Client: My target is a ubiquitin-like domain-containing protein from Blepharisma stoltei: MRITIEPERTLGIEAISVDPNYDDTIENVMCLISLKITTVSSSELELIYNGRLLPLSTTLDKQNIREGHTLQLKRRRTSCCTLL

My starting nanobody is: QVQLVESGGGSVQAGGSLRLSCAASGYAVSDFNVGWFRQAPGKEREGVAALVSRTGRTYYADSVKGRFTVSLDNAKNTVYLQMNSLKPEDTALYYCAAIIITPTPGGGINYADYWGQGTQVTVSA

This is the structural model for those sequences.
Amino acid sequence: MRITIEPERTLGIEAISVDPNYDDTIENVMCLISLKITTVSSSELELIYNGRLLPLSTTLDKQNIREGHTLQLKRRRTSCCTLL
Amino acid sequence: QVQLVESGGGSVQAGGSLRLSCAASGYAVSDFNVGWFRQAPGKEREGVAALVSRTGRTYYADSVKGRFTVSLDNAKNTVYLQMNSLKPEDTALYYCAAIIITPTPGGGINYADYWGQGTQVTVSA
């Protein structure tokens, strides 16, 4: 299936499309993204869908992510959370 | 501490084959995800292939699909990139990179990434 990855504005990266399998985990999708987005390490990034962080172990199927859907790619905020 | 060393680069004529190796130390290769990347002079780095250790799934850039294959040798703690039907446009410095994902005692996940120094591949017409 084809999905769109929309990076947050601060990443300075254009949106990309990837073609994951229905039963791919979010970890699998992050590896797909790393082939197309090489200016930022995937270890610094996280995926958001409908305002929720996608855990690496869940699948696109379990999250009801389907053909044509858009996921948000954001910089991981682990160290930023210590400021709150 | 994980260290990654690429080897197997060299010069070859178009249509030839090479196998790159990414030897890891300090961590088992079966415990991390590996990506292969390349950069030619004057070009941006591009992703070539990835292996996801947890699922065994492989992903390839469209430009190499059907010609390149990623594989894992646990006994040698090494990931390979088999490159067949090489073209002059495959000429680049090839890197392997690893993303290690470890659970924390608090239920979170730590990420760490490591890069090799690269190995040169040159394909002549």

Where does it sit?

Consultant: Against the target's helix around E27 to L35 and nearby loops. All structures and binding effects here are computed, not measured, and numbering runs sequentially along each chain. The nanobody's CDR2 meets target D23, D24, E27 and N28, its framework meets L35 and T38, and CDR3 reaches S43, L56 and R76.

Client: If I introduce G107T into the nanobody, what happens to binding?

Consultant: Predicted binding increases. Neither residue at this CDR3 position holds a steady contact, but binder I99 and I101 gain packing on target S34 and M30, and I100 gains a backbone hydrogen bond to target S43. Threonine may restrict the loop's flexibility. This becomes the working design.

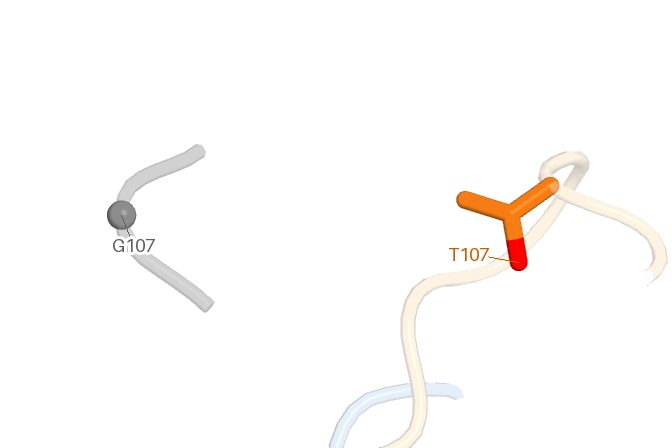
G107T, with the old binder overlaid on the new pose and no target residue near enough to draw; close-ups show old side chains gray, new ones orange and target residues blue. Here and below, any dashes link polar atoms that lie close in one sampled model; the description keeps to bonds found in a majority of the models.

Client: Characterise the outcome of Y111R.

Consultant: Unchanged binding is predicted. The CDR3 tyrosine packs on target S41, while arginine finds no steady partner, so that contact seems dispensable. Tyrosine stays.

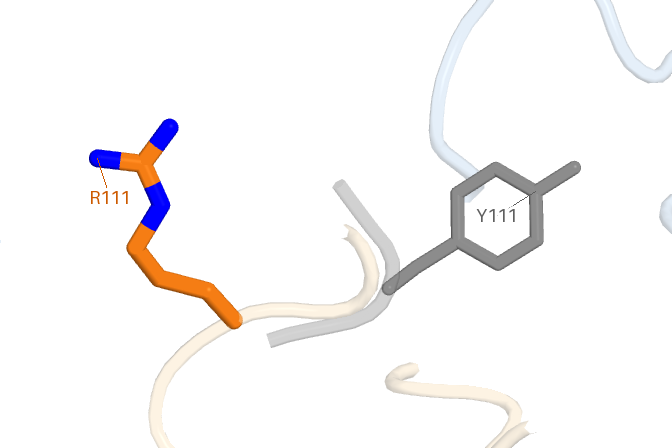
Y111R, with the old binder overlaid on the new pose and no target residue within drawing range.

Client: What would you expect T55D to do to binding?

Consultant: Probably strengthen it. In the working design, this CDR2 threonine has no steady contact, whereas aspartate hydrogen-bonds to target N28, plausibly because a carboxylate readily accepts a bond from an amide. Binder P103 also gains packing on target R76. T55D joins the working design.

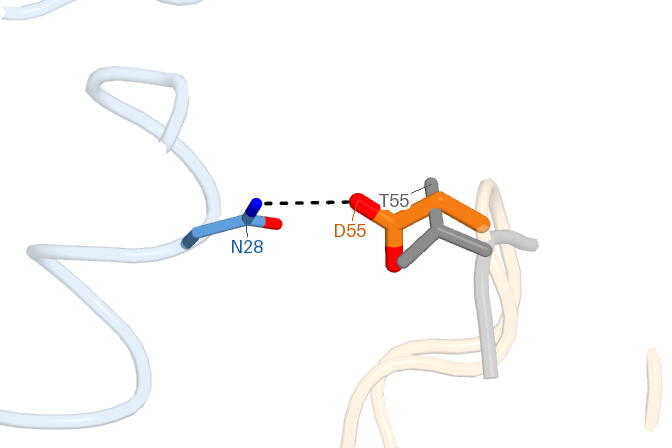
T55D beside target N28.

Client: Is the R57K variant predicted to bind more strongly?

Consultant: No, it appears comparable. Both side chains form salt bridges from CDR2 to target D23 and D24, suggesting that either positive group serves. Arginine stays.

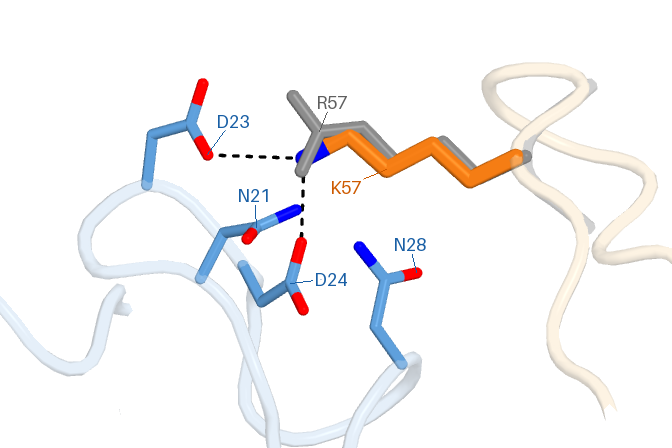
R57K with target N21, D23, D24 and N28.

Client: What happens with A50Y+Y59F?

Consultant: Predicted binding drops sharply. In CDR2, position 50 trades packing on target L35 for C31 and S34. Phenylalanine at 59 still packs on the helix but lacks the hydroxyl that bonds to target D24 and N28. The pose shifts, and binder I99 and I100 lose their hold on target S34 and S43. Crowding at 50 is plausible, but the edits' effects can't be separated.

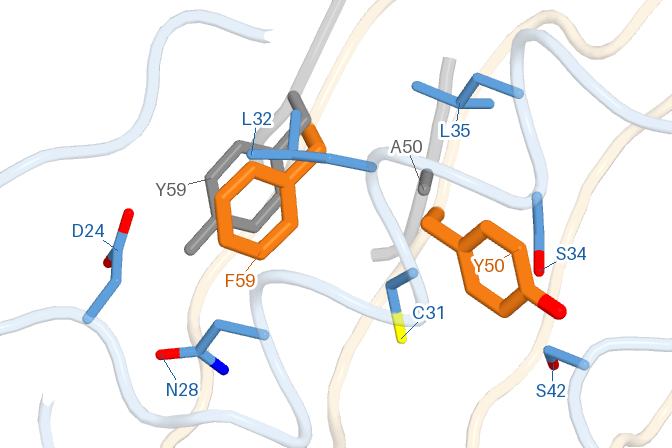
A50Y+Y59F with target D24, N28, C31, L32, S34, L35 and S42.

Client: Describe the effect of A50D.

Consultant: Impaired binding is predicted. Aspartate keeps alanine's packing on target L35, adds C31 and hydrogen-bonds to S34. Burying a charge beside leucine may cost more than those contacts repay. Alanine stays.

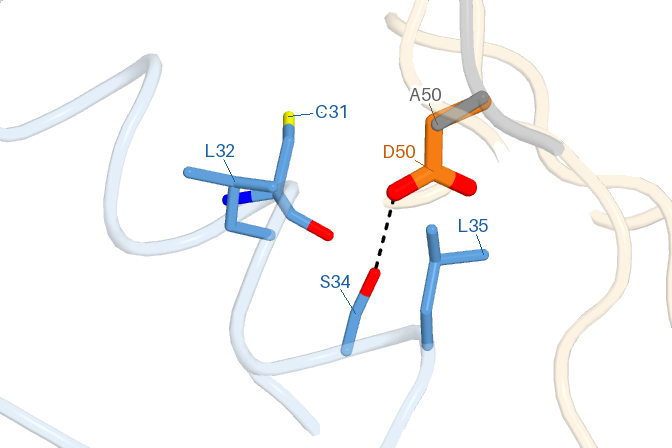
A50D with target C31, L32, S34 and L35.

Client: What would you expect from Y59T?

Consultant: Probably much weaker binding. Tyrosine hydrogen-bonds to target D24 and N28 and packs on both, plus L32. The shorter threonine reaches only L32, and binder P103 loses target R76.

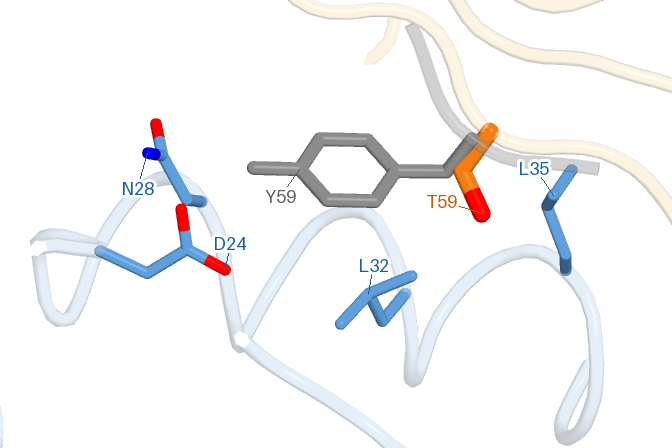
Y59T with target D24, N28, L32 and L35.

Client: Is the Y59L variant predicted to bind more strongly?

Consultant: No, it looks about equal. Leucine also gives up the hydrogen bonds, but packs on target C31 and L32. Binder R57 loses its salt bridge to target D23 and gains packing on N28. Given the threonine result, hydrophobic coverage of the helix may matter more than those bonds. The working design keeps tyrosine.

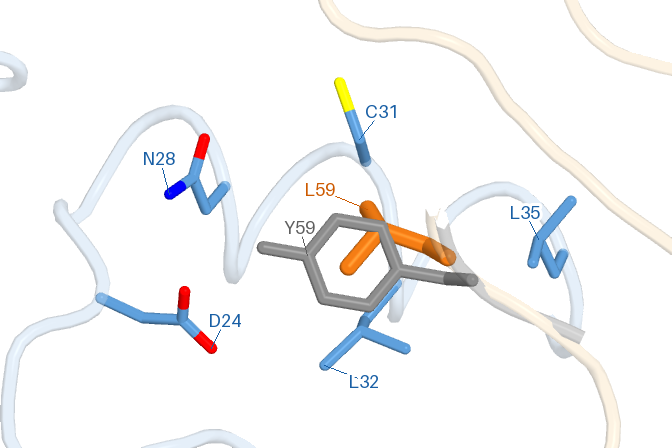
Y59L with target D24, N28, C31, L32 and L35.

Client: If I introduce Y111Q, what happens?

Consultant: Predicted binding stays put. Tyrosine now only grazes target S41 and S43, and glutamine makes no lasting contact, so there seems little to lose. The edit isn't kept.

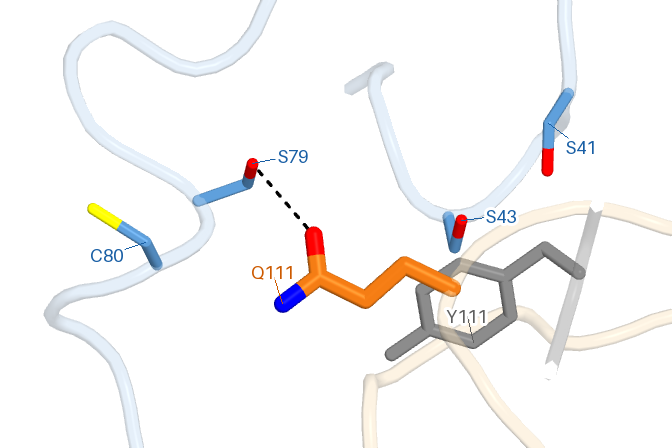
Y111Q with target S41, S43, S79 and C80.

Client: Characterise I101L+D113L.

Consultant: Improved binding is predicted. In CDR3, L101 keeps isoleucine's packing on target E27, M30 and L56, but drops C31 and a backbone hydrogen bond to R76. D113 has no steady partner, and L113 merely brushes target S42.

The pose shifts: binder F37 gains target S34 and binder T104 hydrogen-bonds to target E44, while binder I100 and P103 lose target S43 and R76. The gain may come from this resettling, though neither edit can be credited yet. Both enter the working design.

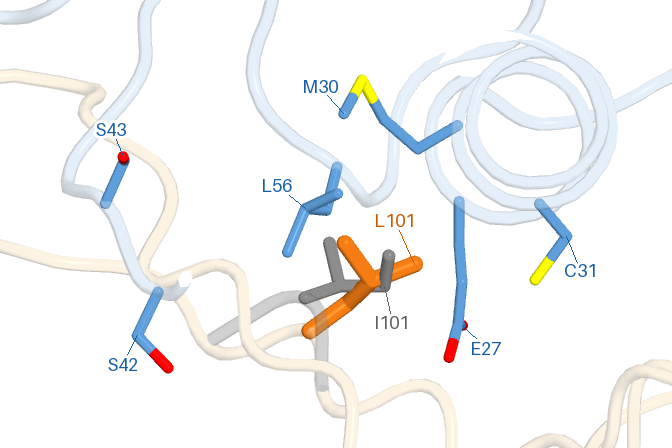
I101L with target E27, M30, C31, S42, S43 and L56.

Client: What should T102S+G106S do?

Consultant: Probably nothing to affinity. In CDR3, either residue at 102 just skims target L56. S106 keeps glycine's backbone hydrogen bond to target R76 and adds one from its side chain. However, binder T104, P105 and T107 lose links to target E44, R76 and L54, respectively. Neither edit is kept.

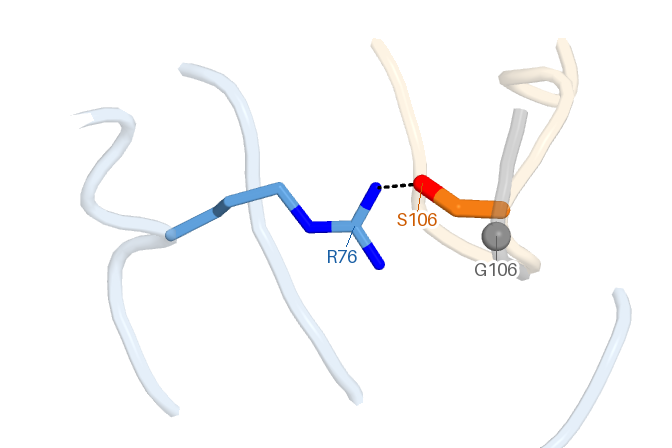
G106S, from the paired variant, beside target R76.

Client: Is G106S alone predicted to bind more strongly?

Consultant: No, it appears comparable. The same bond is gained and the same links are lost, so that trade doesn't require T102S. Binder L113 also gains a backbone bond to target S41. The changes seem to cancel, and glycine stays.

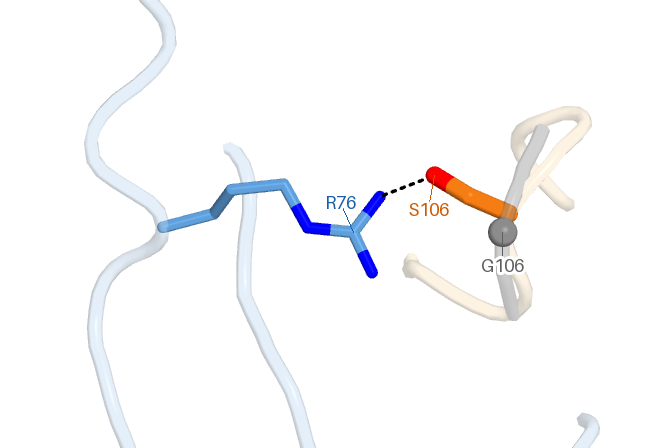
G106S alone beside target R76.

Client: What happens if I introduce R54L+I99T?

Consultant: Predicted binding falls steeply, and the complex can't be modelled reliably. In the working design, CDR2's R54 forms a salt bridge with target E27, and CDR3's I99 packs on target C31 and S34. Losing the charge, the hydrophobic bulk or both could be responsible.

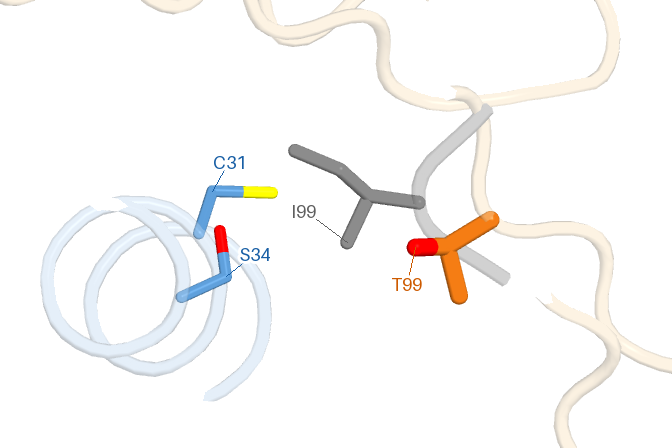
I99T, with the variant overlaid on the earlier pose, beside target C31 and S34.

Client: Describe the outcome of L101M+I109V.

Consultant: Weaker binding is predicted. Methionine keeps leucine's contacts and adds target C31. At 109, also in CDR3, valine retains packing on target L56 and the backbone bond to L45, but loses M30. Binder T107 loses target L53 and L54. Thinner hydrophobic packing may explain it, though neither edit is isolated. Both are dropped.

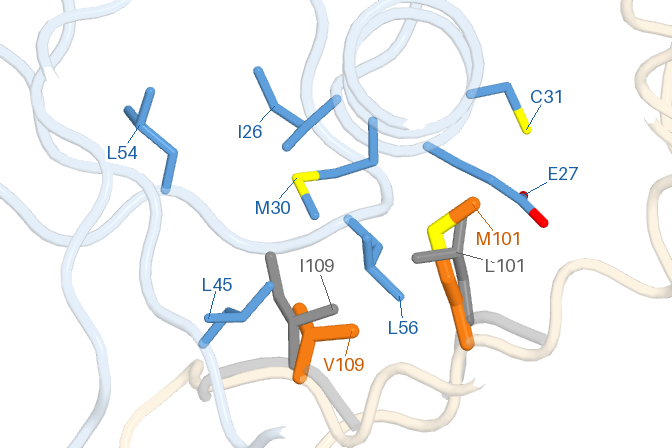
L101M+I109V with target I26, E27, M30, C31, L45, L54 and L56.

Client: What would you expect N110S to do?

Consultant: Probably leave binding unchanged. This CDR3 asparagine lightly touches target S43 and E44. Serine hydrogen-bonds to E44, but binder T104 loses its own bond there, apparently an even exchange. Asparagine stays.

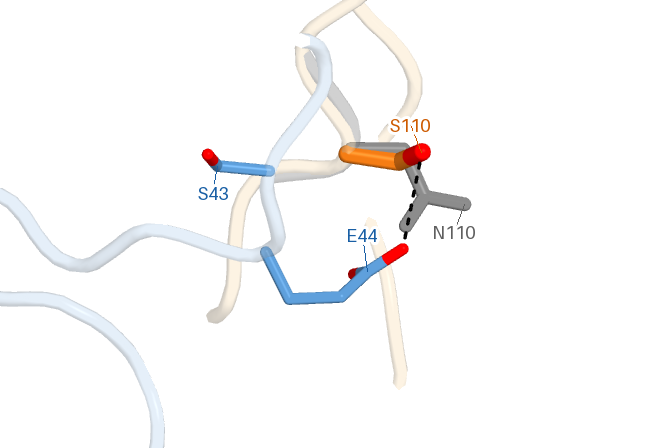
N110S with target S43 and E44.

Client: Is the L113I variant predicted to bind more strongly?

Consultant: No, it appears similar. A glancing contact with target S42 becomes a backbone hydrogen bond, while binder I99 loses target C31. Either hydrophobic shape seems acceptable, and leucine stays.

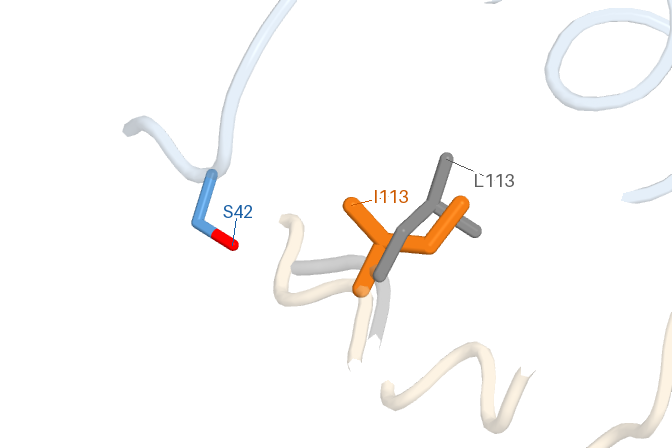
L113I beside target S42.

Client: What happens with G106N?

Consultant: Predicted binding holds steady. Asparagine makes the same backbone bond to target R76 as glycine, and its side chain adds no contact. Glycine stays.

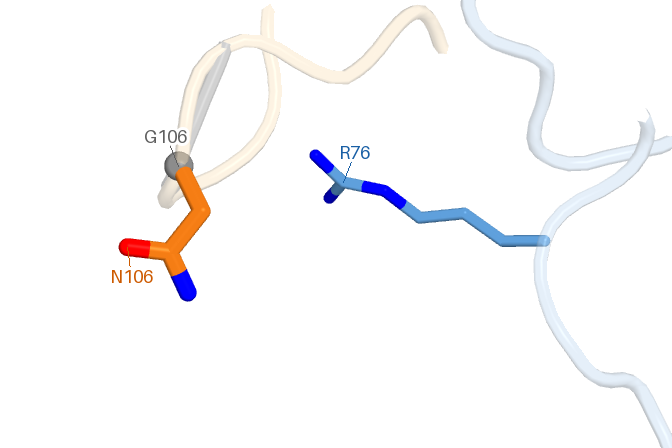
G106N beside target R76.

Client: Characterise L101I.

Consultant: Unchanged binding is predicted. Restoring isoleucine keeps target E27, M30 and L56 and regains C31, which binder I99 loses. This points to D113L as the likelier source of the pair's earlier gain, although its slight contact doesn't explain why. L101 stays.

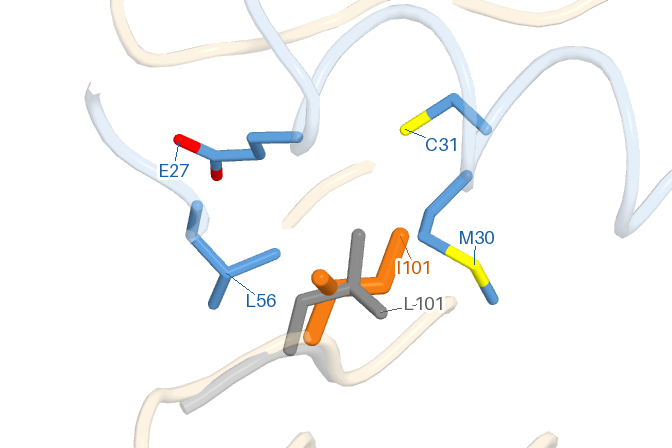
L101I with target E27, M30, C31 and L56.

Client: Which design is best overall?

Consultant: The one carrying T55D+I101L+G107T+D113L, predicted to bind far better than the start, with a confidently modelled interface: QVQLVESGGGSVQAGGSLRLSCAASGYAVSDFNVGWFRQAPGKEREGVAALVSRDGRTYYADSVKGRFTVSLDNAKNTVYLQMNSLKPEDTALYYCAAIILTPTPGTGINYALYWGQGTQVTVSA

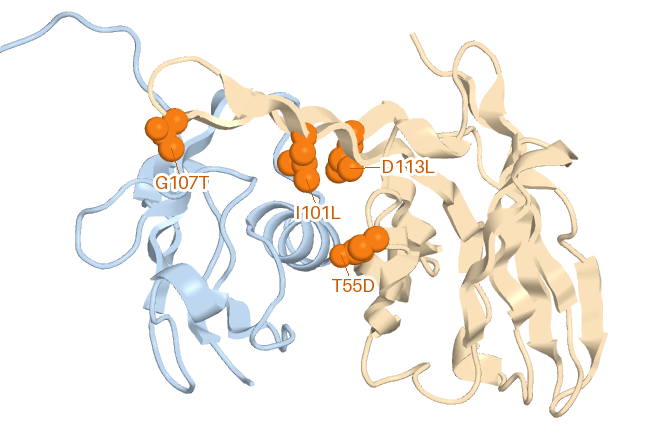
The final complex, with the target pale blue, the binder pale orange and side chains differing from the start as orange spheres.

Client: So what does this target want from a binder?

Consultant: The predictions favor hydrophobic coverage of its helix, with charged and polar partners at the edge. In CDR2, that means small, uncharged A50 against target L35, tyrosine or leucine at 59 over target L32, aspartate at 55 for target N28, and arginine or lysine at 57 for target D23 and D24. Binder R54 pairs with target E27, while framework F37, R45 and G47 hold the region from target S34 to T38.

In CDR3, they favor threonine at 107, which ends up packing on target L53 to P55, and leucine or isoleucine at 101 and 113. Binder I99 and I109 cover target C31 and M30 and look worth keeping, although each is changed only alongside another edit. Positions 106, 110 and 111 tolerate the substitutions tried, without benefit.

The predictions argue against aspartate at 50, threonine at 59, and the pairs A50Y+Y59F, R54L+I99T and L101M+I109V. An extra hydrogen bond alone is no reason to expect tighter binding, especially if it buries a charge or displaces another contact.